Client: My target is a PIN domain nuclease from Slackia, or possibly one domain of it: MRLLLDTNALIDLFGRRQLFFADCERLMLMRLFGDAELWTSAKSYTDVFYVLKKPLGSEAVQRMFSKSMEYLNVCSIDGADIARAASLEWPDFEDCLVSVAAEKIKADYILTRDVRGFSASKIPACSATEFFEEYGRSKGVFYDVEG

My starting design is an 83-residue minibinder: MEKRITIMRNDLREALELIEEMSEILEDLLELAEEIGGDEELRREIEKLRQEIERAFTDKLKEYVRERIKDSSDFEIRERLRR

A model of the two together, with the target as the first chain:
């Protein structure tokens, strides 16, 4: 199963020390267990750098990106993707481009804090919390991190 | 049938730290291969070693995580024994 994290979900995953959402830990456990692949778009890395550069410093953010290559798959963004996203004329071009990336990798879900931004997406969007609730209900599998 | 995959937070953290350490080793091997340059056979052997290390580490990491995962399938048995 392929889960594509939008920019805000990616920030949540990187900032585990600052954001203690059990869902980020569940995603890492699900990935380590082998039940999911975690994806994001190359575009989201530039956004994360812009957001985190000032509080963390450029060098620390780039080291974080290098380490993330071990647990995240990154969808490339090319000129054809830009042309396609522009032709769809979503109110939020950045969300549209994330949706285009999700289609390219044939993602099962887009994970986002703002599901409404993806209402026109062909790939279904949900929060990480909603994903784990539905996955547990439909598959009977739950991921827990204790201690 | 319900299945709970449970890990202690410290064990998850250790698993993630092991991933980071292996990433550093694999990067060092890539840098070494680049510095060697003109010896194509040696570069090929280093890449082969890198792939072998990555595969072996991946297998060991999965085993490490599975050994620390608790399976709740025994919950019903324990409830019976409590009665």
């Amino acid at each position: 199963m392929r889960l594509l994290l939008d920019t805000n979900a990616l920030i949540d995953l990187f900032g585990r020390r600052q954001l203690f959402f059990a869902d980020c830990e569940r995603l890492m456990l699900m990935r380590l267990f082998g039940d999911a692949e975690l994806w994001t778009s190359a575009k989201s890395y530039t956004d994360v750098f812009y957001v985190l550069k000032k509080p963390l410093g450029s060098e620390a953010v780039q080291r974080m990106f290098s380490k993330s290559m071990e647990y995240l798959n990154v969808c490339s963004i090319d000129g054809a993707d830009i042309a396609r996203a522009a032709s769809l004329e979503w109110p939020d071009f950045e969300d549209c481009l994330v949706s285009v990336a999700a289609e390219k990798i044939k993602a099962d879900y887009i994970l986002t804090r703002d599901v409404r931004g993806f209402s026109a997406s062909k790939i279904p969007a949900c929060s990480a919390t909603e994903f784990f609730e539905e996955y547990g209900r439909s598959k009977g599998v739950f991921y827990d991190v204790e201690g | 049938m319900e299945k709970r995959i449970t890990i202690m937070r410290n064990d998850l953290r250790e698993a993630l730290e092991l991933i980071e350490e292996m990433s550093e080793i694999l990067e060092d091997l890539l840098e070494l291969a680049e510095e060697i340059g003109g010896d194509e056979e040696l570069r090929r052997e280093i890449e082969k070693l890198r792939q072998e290390i990555e595969r072996a580490f991946t297998d060991k990491l999965k085993e490490y995580v599975r050994e620390r995962i608790k399976d709740s399938s025994d919950f019903e048995i324990r409830e019976r024994l409590r009665r």

What does the site look like?

Consultant: The structures are computer models, and every effect on binding is predicted from them rather than measured. The binder's first strand pairs with the target's C-terminal strand, making backbone hydrogen bonds from target Gly140 to Glu146. Binder Ile5, Ile7, Val65 and Ile69 cover a hydrophobic patch formed by target Leu29, Leu32 and Phe33. The binder's first helix runs from target Glu25 across to Lys67 and Glu70. Each round mutates the best binder so far, which we'll call the reference.

Client: The first round is L30S+V65L. Binder Leu30 has no steady target contact, and Val65, in the second helix, rests against target Leu32. Is this neutral for predicted binding?

Consultant: No, it's predicted to be beneficial, and both mutations enter the reference. Ser30 makes no steady contact either, Leu65 still meets target Leu32, and binder Ile7 gains target Val145. Leucine may fill the space better than valine, though either mutation could be responsible.

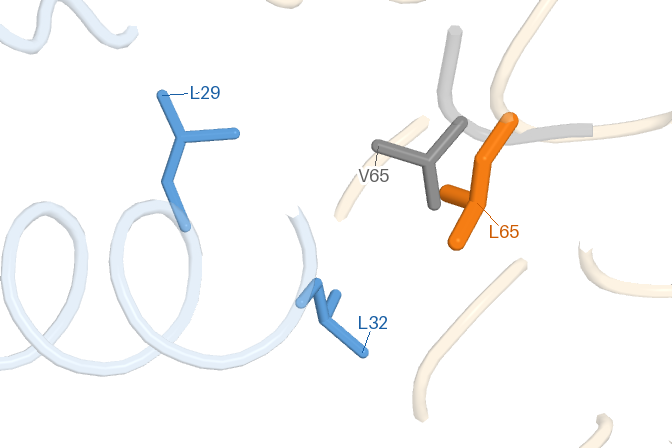
V65L beside target Leu29 and Leu32, with the old side chain gray, the new one orange and target residues blue. Each close-up shows one of several predicted models, with close polar atoms joined by dashes; the text counts only contacts that most of the models share.

Client: In R4N+A15G, the strand's Arg4 lies against target Phe142 and forms a salt bridge with Asp144, while binder Ala15 grazes target Leu32. Is this an improvement?

Consultant: No, it's a predicted step backward. Asn4 only brushes Phe142, Gly15 has no steady contact, and binder Thr6 loses Asp144. The missing salt bridge is a plausible cause, and glycine may also loosen the first helix.

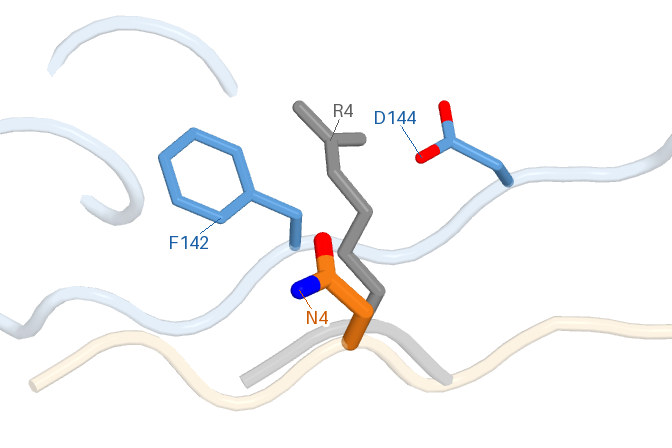
R4N with target Phe142 and Asp144.

Client: How would you sort K3F+L12Y: predicted stronger, weaker or no change? Binder Lys3 makes backbone bonds to target Gly140 and Phe142 and touches Val141. Binder Leu12 sits against target Glu25 and Val145.

Consultant: Much weaker, by prediction. The binder can't be placed with confidence, so there are no new contacts to read. Tyrosine may be too bulky where the first helix meets the target, but that is conjecture.

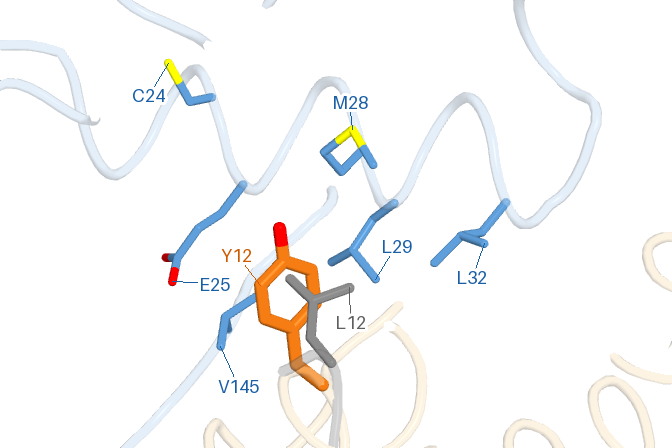
L12Y among target Glu25, Met28, Leu29, Leu32 and Val145.

Client: Is I7V+R9Y predicted to be a weaker binder or a stronger one? Binder Ile7 touches target Leu29 and Val145 and pairs with the backbone of Asp144 and Glu146. Binder Arg9 forms a salt bridge with target Glu25 and hydrogen-bonds to the backbone from Val145 to Gly147.

Consultant: Far weaker is the expectation, and no reliable complex emerges. Tyrosine cannot replace arginine's charge, and valine offers less hydrophobic surface, so both may undermine this end of the strand pair.

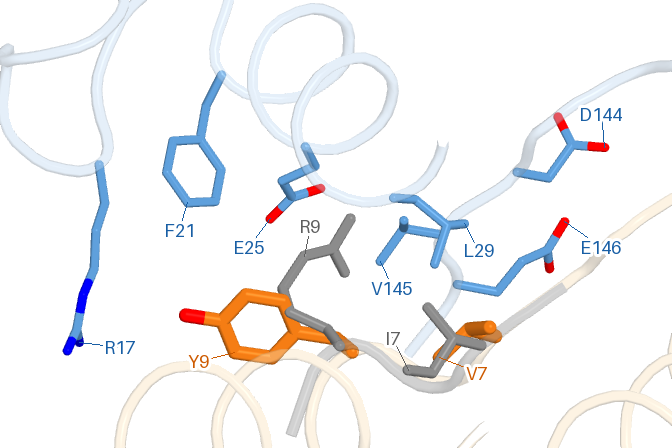
I7V+R9Y with target Glu25, Leu29 and Asp144 through Glu146.

Client: With T6N+E24Y, binder Thr6 starts out against target Asp144 and Glu146, and binder Glu24 has a salt bridge to target Lys67. Is the change neutral?

Consultant: No, it's computed to be detrimental. Asn6 only skims target Leu29, Asp144 and Glu146, as Tyr24 does Arg63 and Lys67. The cost may come from the lost charge pair, or from asparagine suiting a strand less well than threonine.

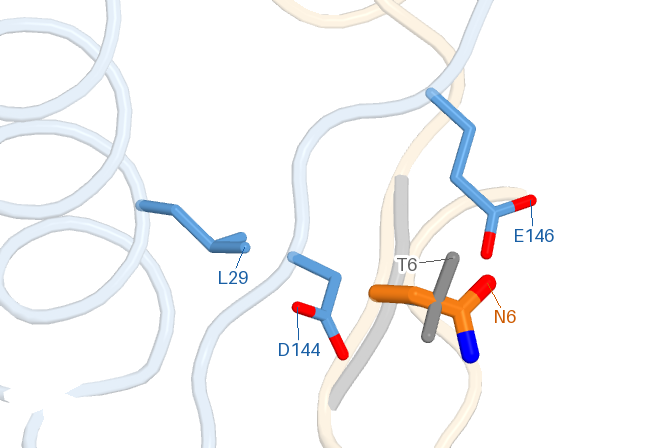
T6N near target Leu29, Asp144 and Glu146.

Client: Does E2L+I7R improve on the reference? Binder Glu2 leans on target Phe142, and Ile7 is the strand residue against target Leu29 and Val145.

Consultant: No, the prediction is a large step backward, with no trustworthy placement. A likely problem is that Arg7 pushes a long, charged side chain into a hydrophobic spot.

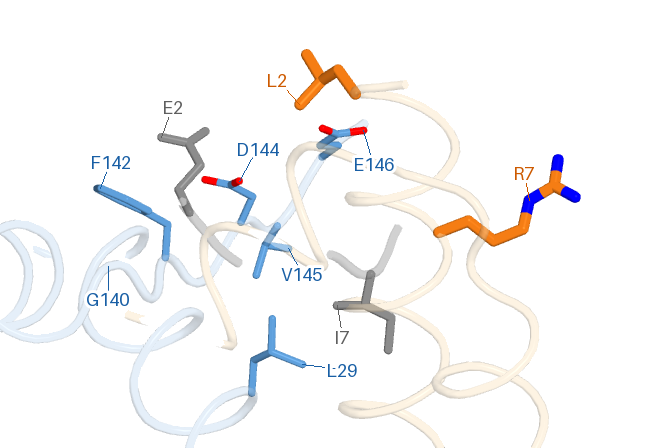
E2L+I7R laid onto the reference's pose, with target Leu29, Phe142 and Val145.

Client: Which bin do the predictions put E2F+I69V in: stronger, weaker or unchanged? Binder Glu2 touches target Phe142, and Ile69, in a binder loop, now touches target Leu29 and Phe33.

Consultant: Weaker, as modelled. Phe2 meets target Gly140 and Phe142, but Val69 keeps only Phe33. Binder Ile5 also loses Leu29, and Arg9 loses its bond to target Val145. Thinner coverage of the hydrophobic patch may outweigh anything the new ring adds.

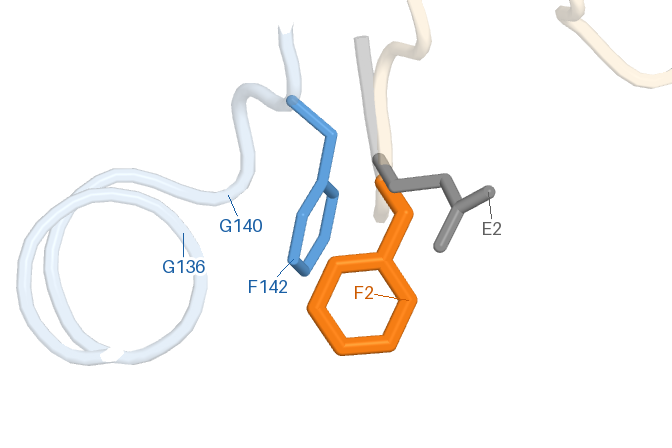
E2F with target Gly136, Gly140 and Phe142.

Client: R4N+L65G changes the arginine on target Phe142 and Asp144, and the leucine on target Leu32. Is it expected to be weaker or stronger?

Consultant: Weaker, the predictions suggest. Asn4 hardly reaches Phe142, and Gly65 has no steady contact, although binder Leu61 now meets Leu32. Both mutations remove side-chain interactions, so either could contribute.

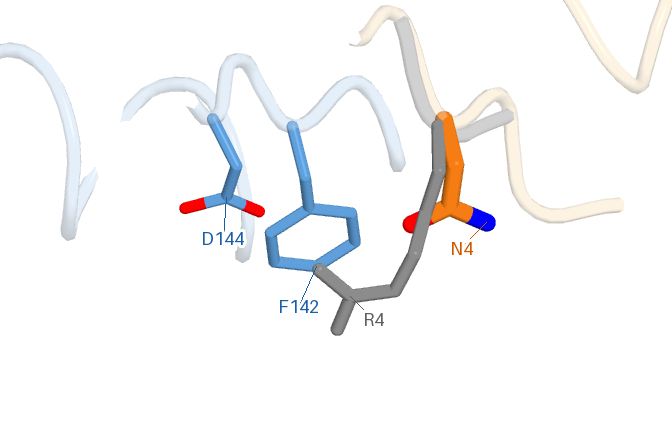
R4N beside target Phe142 and Asp144.

Client: Is M8P+I69A neutral? Met8, at the end of the binder's strand, lies against target Glu146, and Ile69 covers target Leu29 and Phe33.

Consultant: No, it's predicted to be severely detrimental, and the binder finds no dependable position. Alanine may leave the hydrophobic patch exposed, but this round can't separate that from the proline's effect.

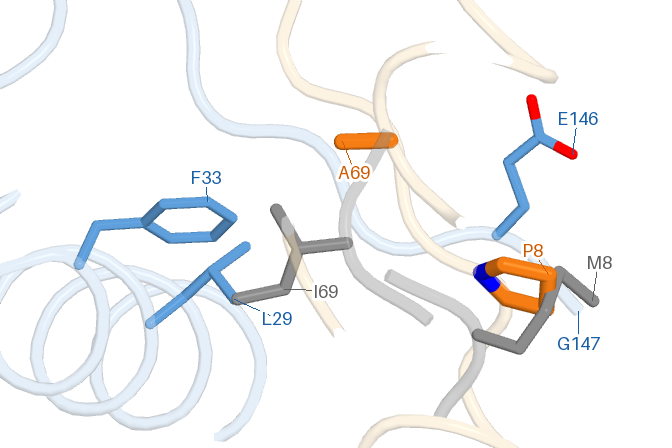
M8P+I69A with target Leu29, Phe33, Glu146 and Gly147.

Client: Next is I5L+D71S. Binder Ile5 contacts target Leu29, Phe33 and Tyr143, with backbone bonds to Phe142 and Asp144. Binder Asp71 just grazes target Phe33. An improvement?

Consultant: No, a big step backward in predicted binding. Leu5 keeps the backbone bonds but trades target Leu29 for Val141. Binder Ile7 loses target Val145, and binder Ile69 loses Leu29. Isoleucine's branching near the backbone may help this cluster fit together, though Ser71, which has no steady contact, could share the blame.

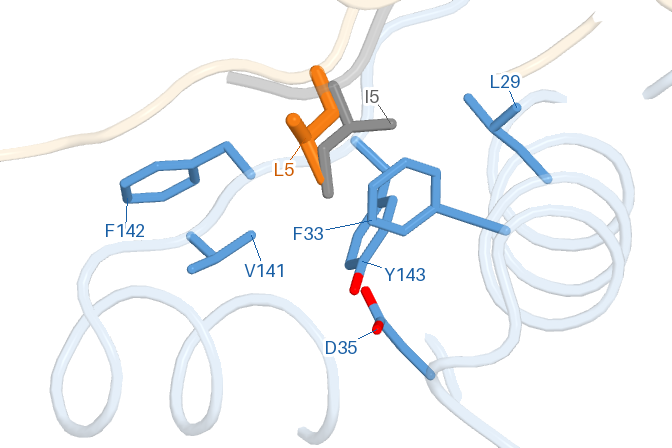
I5L among target Leu29, Phe33, Val141 and Tyr143.

Client: Sort M8P+S23A as predicted stronger, weaker or no change. Met8 touches target Glu146, and Ser23, in the binder's first helix, hydrogen-bonds to target Glu70.

Consultant: Essentially no predicted change, so the reference stays. Pro8 brushes target Val145 and Glu146, while Ala23 meets target Lys67 and Glu70. Binder Met22 gains Glu70, but binder Thr6 and Leu16 lose target Asp144 and Met28, respectively. Gains and losses may cancel. Since proline seems tolerable here, I69A becomes the likelier culprit in M8P+I69A.

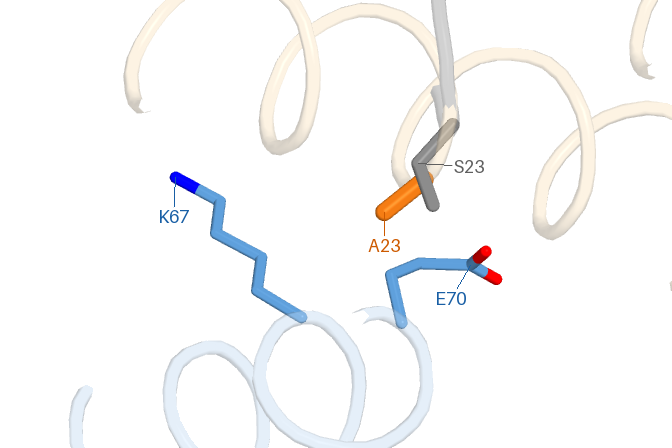
S23A with target Lys67 and Glu70.

Client: Is E2S+S23K expected to be weaker or stronger? The old residues contact target Phe142 and Glu70, respectively.

Consultant: Weaker, going by the model. Ser2 still touches Phe142, and Lys23 lies against Glu70 with neither a hydrogen bond nor a salt bridge. Binder Arg4 adds packing against target Asp144, while binder Ile69 loses target Leu29. Opposite charges apparently need the right geometry as well as proximity.

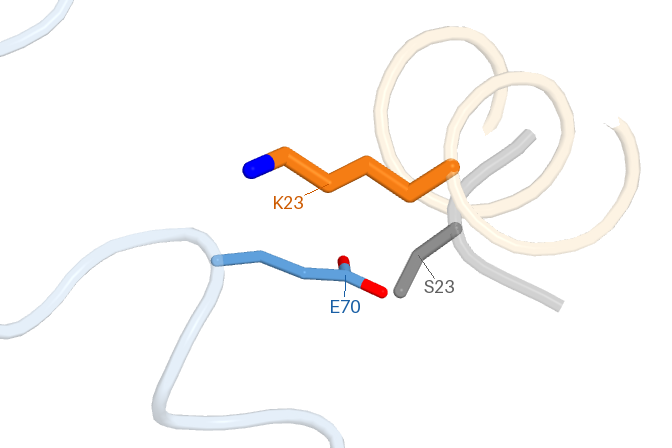
S23K beside target Glu70.

Client: R4N+L65F again replaces the binder's contacts with target Phe142, Asp144 and Leu32. Is that neutral?

Consultant: No, it's expected to be strongly detrimental. Asn4 scarcely meets Phe142, Phe65 stays on Leu32, and binder Ile7 loses target Val145. The drop exceeds those of the other R4N variants, which hints that an aromatic ring fits poorly at position 65.

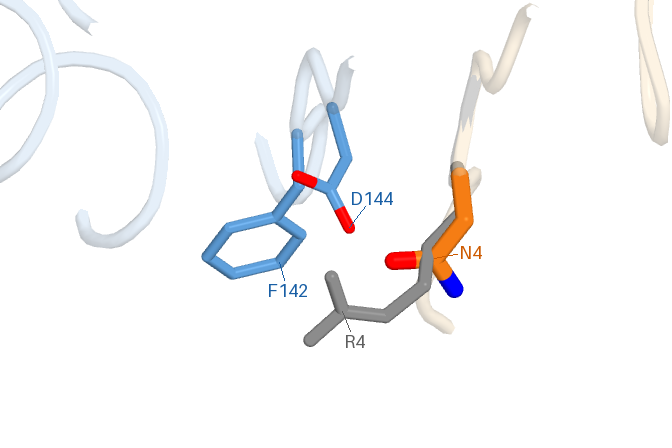
R4N near target Phe142 and Asp144.

Client: Is I5Y+S23H better than the reference? Ile5 sits among target Leu29, Phe33 and Tyr143, and Ser23 bonds to target Glu70.

Consultant: No, it's a computed step backward. Tyr5 swaps Leu29 for target Val141, as leucine does, and His23 touches Glu70 without the hydrogen bond. Binder Ile7 and Arg9 each lose an interaction with target Val145, and binder Glu20 loses its packing against target Lys67. Shape again seems to matter at position 5.

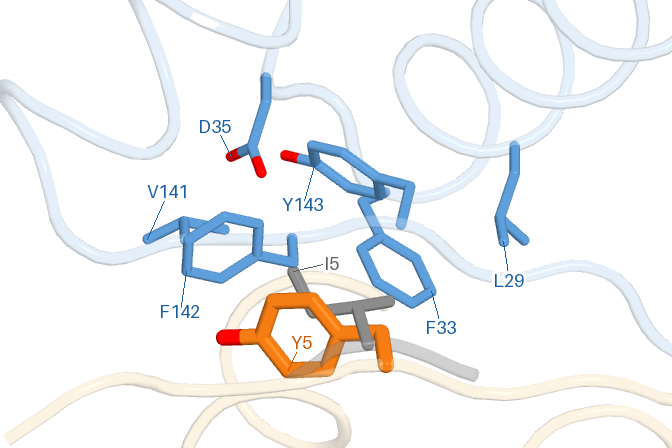
I5Y among target Leu29, Phe33, Val141 and Tyr143.

Client: Where is T6N+R9A predicted to fall: stronger, weaker or unchanged? Thr6 touches target Asp144 and Glu146, and Arg9 links target Glu25 to the target's C-terminal backbone.

Consultant: Far weaker in the predictions, with no convincing bound arrangement. Alanine can make none of arginine's side-chain bonds. Both variants lacking Arg9 behave this way, suggesting an anchor, although neither changes it alone.

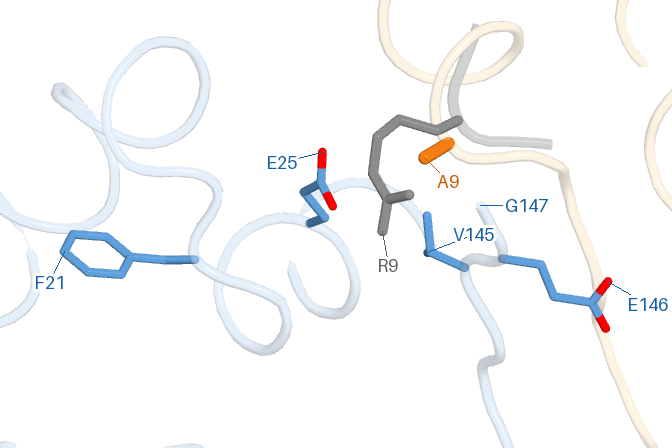
R9A with target Phe21, Glu25 and Val145 through Gly147.

Client: In K3Y+I69L, Lys3 pairs with target Gly140 and Phe142 and touches Val141, while Ile69 covers target Leu29 and Phe33. Is the prediction weaker or stronger?

Consultant: Most likely weaker, as computed. Tyr3 keeps the backbone bonds but loses Val141, and Leu69 holds only Phe33. Binder Arg80 gains a salt bridge to target Asp35, while binder Arg9 loses its bond to target Val145. As with valine at 69, letting go of Leu29 may be costly.

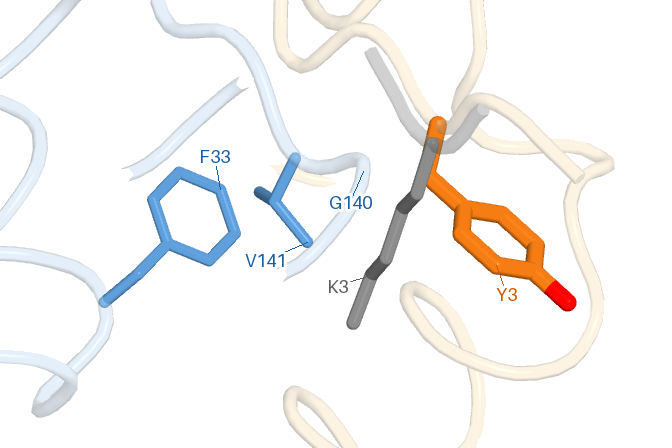
K3Y near target Phe33, Gly140 and Val141.

Client: Is M8F+L65Y a neutral change? Met8 rests on target Glu146, and Leu65 on target Leu32.

Consultant: No, it's predicted to be very detrimental. Both new rings keep those partners, so the contacts don't explain it. It does fit the idea that position 65 accommodates aromatics poorly.

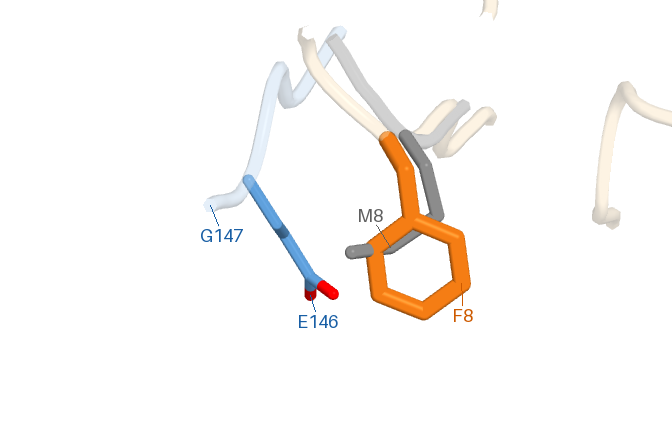
M8F with target Glu146 and Gly147.

Client: E24D+E27V lies in the binder's first helix. Glu24 has its salt bridge to target Lys67, and Glu27 has no steady contact. Is it an improvement?

Consultant: Yes, a predicted improvement, and both mutations join the reference. Asp24 forms salt bridges with target Arg63 and Lys67, plus a backbone hydrogen bond with Arg63. Val27 nestles against target Arg63, Ser66 and Lys67. Binder Asp28 and Glu31 also pair with Arg63, and binder Met22 meets target Glu70. The shorter side chains may let the two helices settle together.

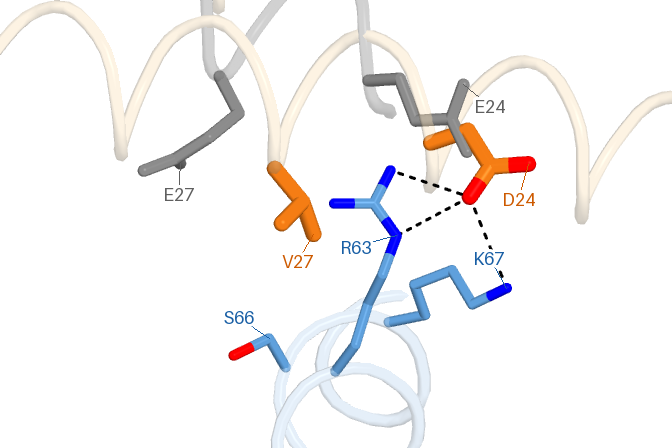
E24D+E27V with target Arg63, Ser66 and Lys67.

Client: Is L26I+E54R predicted to be a weaker or a stronger binder than that new reference? Binder Leu26 grazes target Glu70, and Glu54, in the binder's second helix, puts a like charge near it.

Consultant: Stronger, by prediction, so both are kept. Ile26 rests against Glu70, and Arg54 forms a salt bridge with it. Binder Ser23 gains packing there too, while binder Lys3 loses a contact with target Phe33 and binder Asp24 loses its backbone bond with target Arg63. Turning repulsion into attraction is a plausible reason, though Ile26 may contribute.

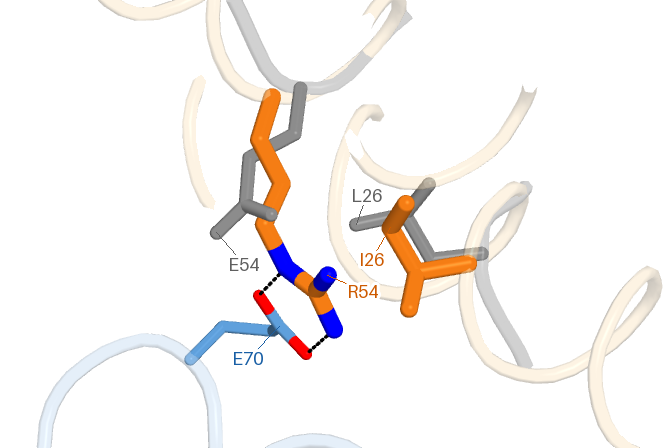
L26I+E54R around target Glu70.

Client: Which design comes out best overall?

Consultant: The one carrying E24D+L26I+E27V+L30S+E54R+V65L. It is predicted to bind far better than the start, with a confidently modelled interface: MEKRITIMRNDLREALELIEEMSDIIVDLSELAEEIGGDEELRREIEKLRQEIRRAFTDKLKEYLRERIKDSSDFEIRERLRR

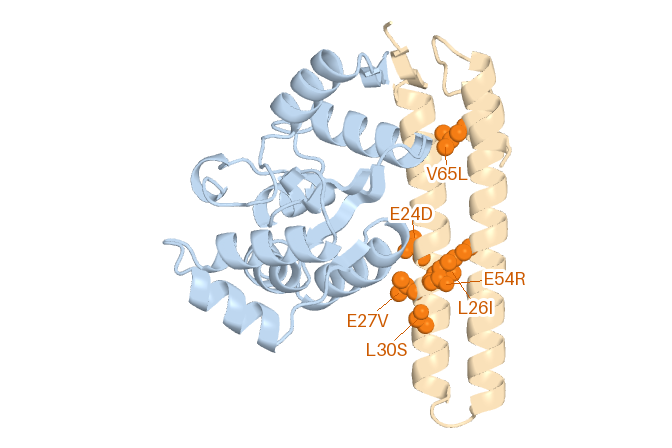
The whole final complex, with the target pale blue, the binder pale orange and side chains that differ from the start as orange spheres.

Client: So what does this target want from a binder?

Consultant: The mutations come in pairs, so single-position lessons are inferences. The predictions favor a binder strand paired with the target's C-terminal strand, flanked by Arg4 for target Asp144 and Arg9 for target Glu25 and the terminal backbone. Over target Leu29, Leu32 and Phe33, they favor closely fitting aliphatic side chains: isoleucine at binder positions 5, 7 and 69, and leucine at 65.

Along the target's charged helix, they favor complementary charges. Acidic residues at binder positions 24, 28 and 31 face target Arg63, with 20 and 24 serving target Lys67, and arginine at 54 faces target Glu70. Branched hydrophobic residues at 26 and 27 add packing.

The predictions argue against removing Arg4 or Arg9, putting a charge at 7, or placing aromatics at 3, 12 or 65. Even conservative replacements of the isoleucines on the hydrophobic patch appear only in variants predicted to bind more weakly.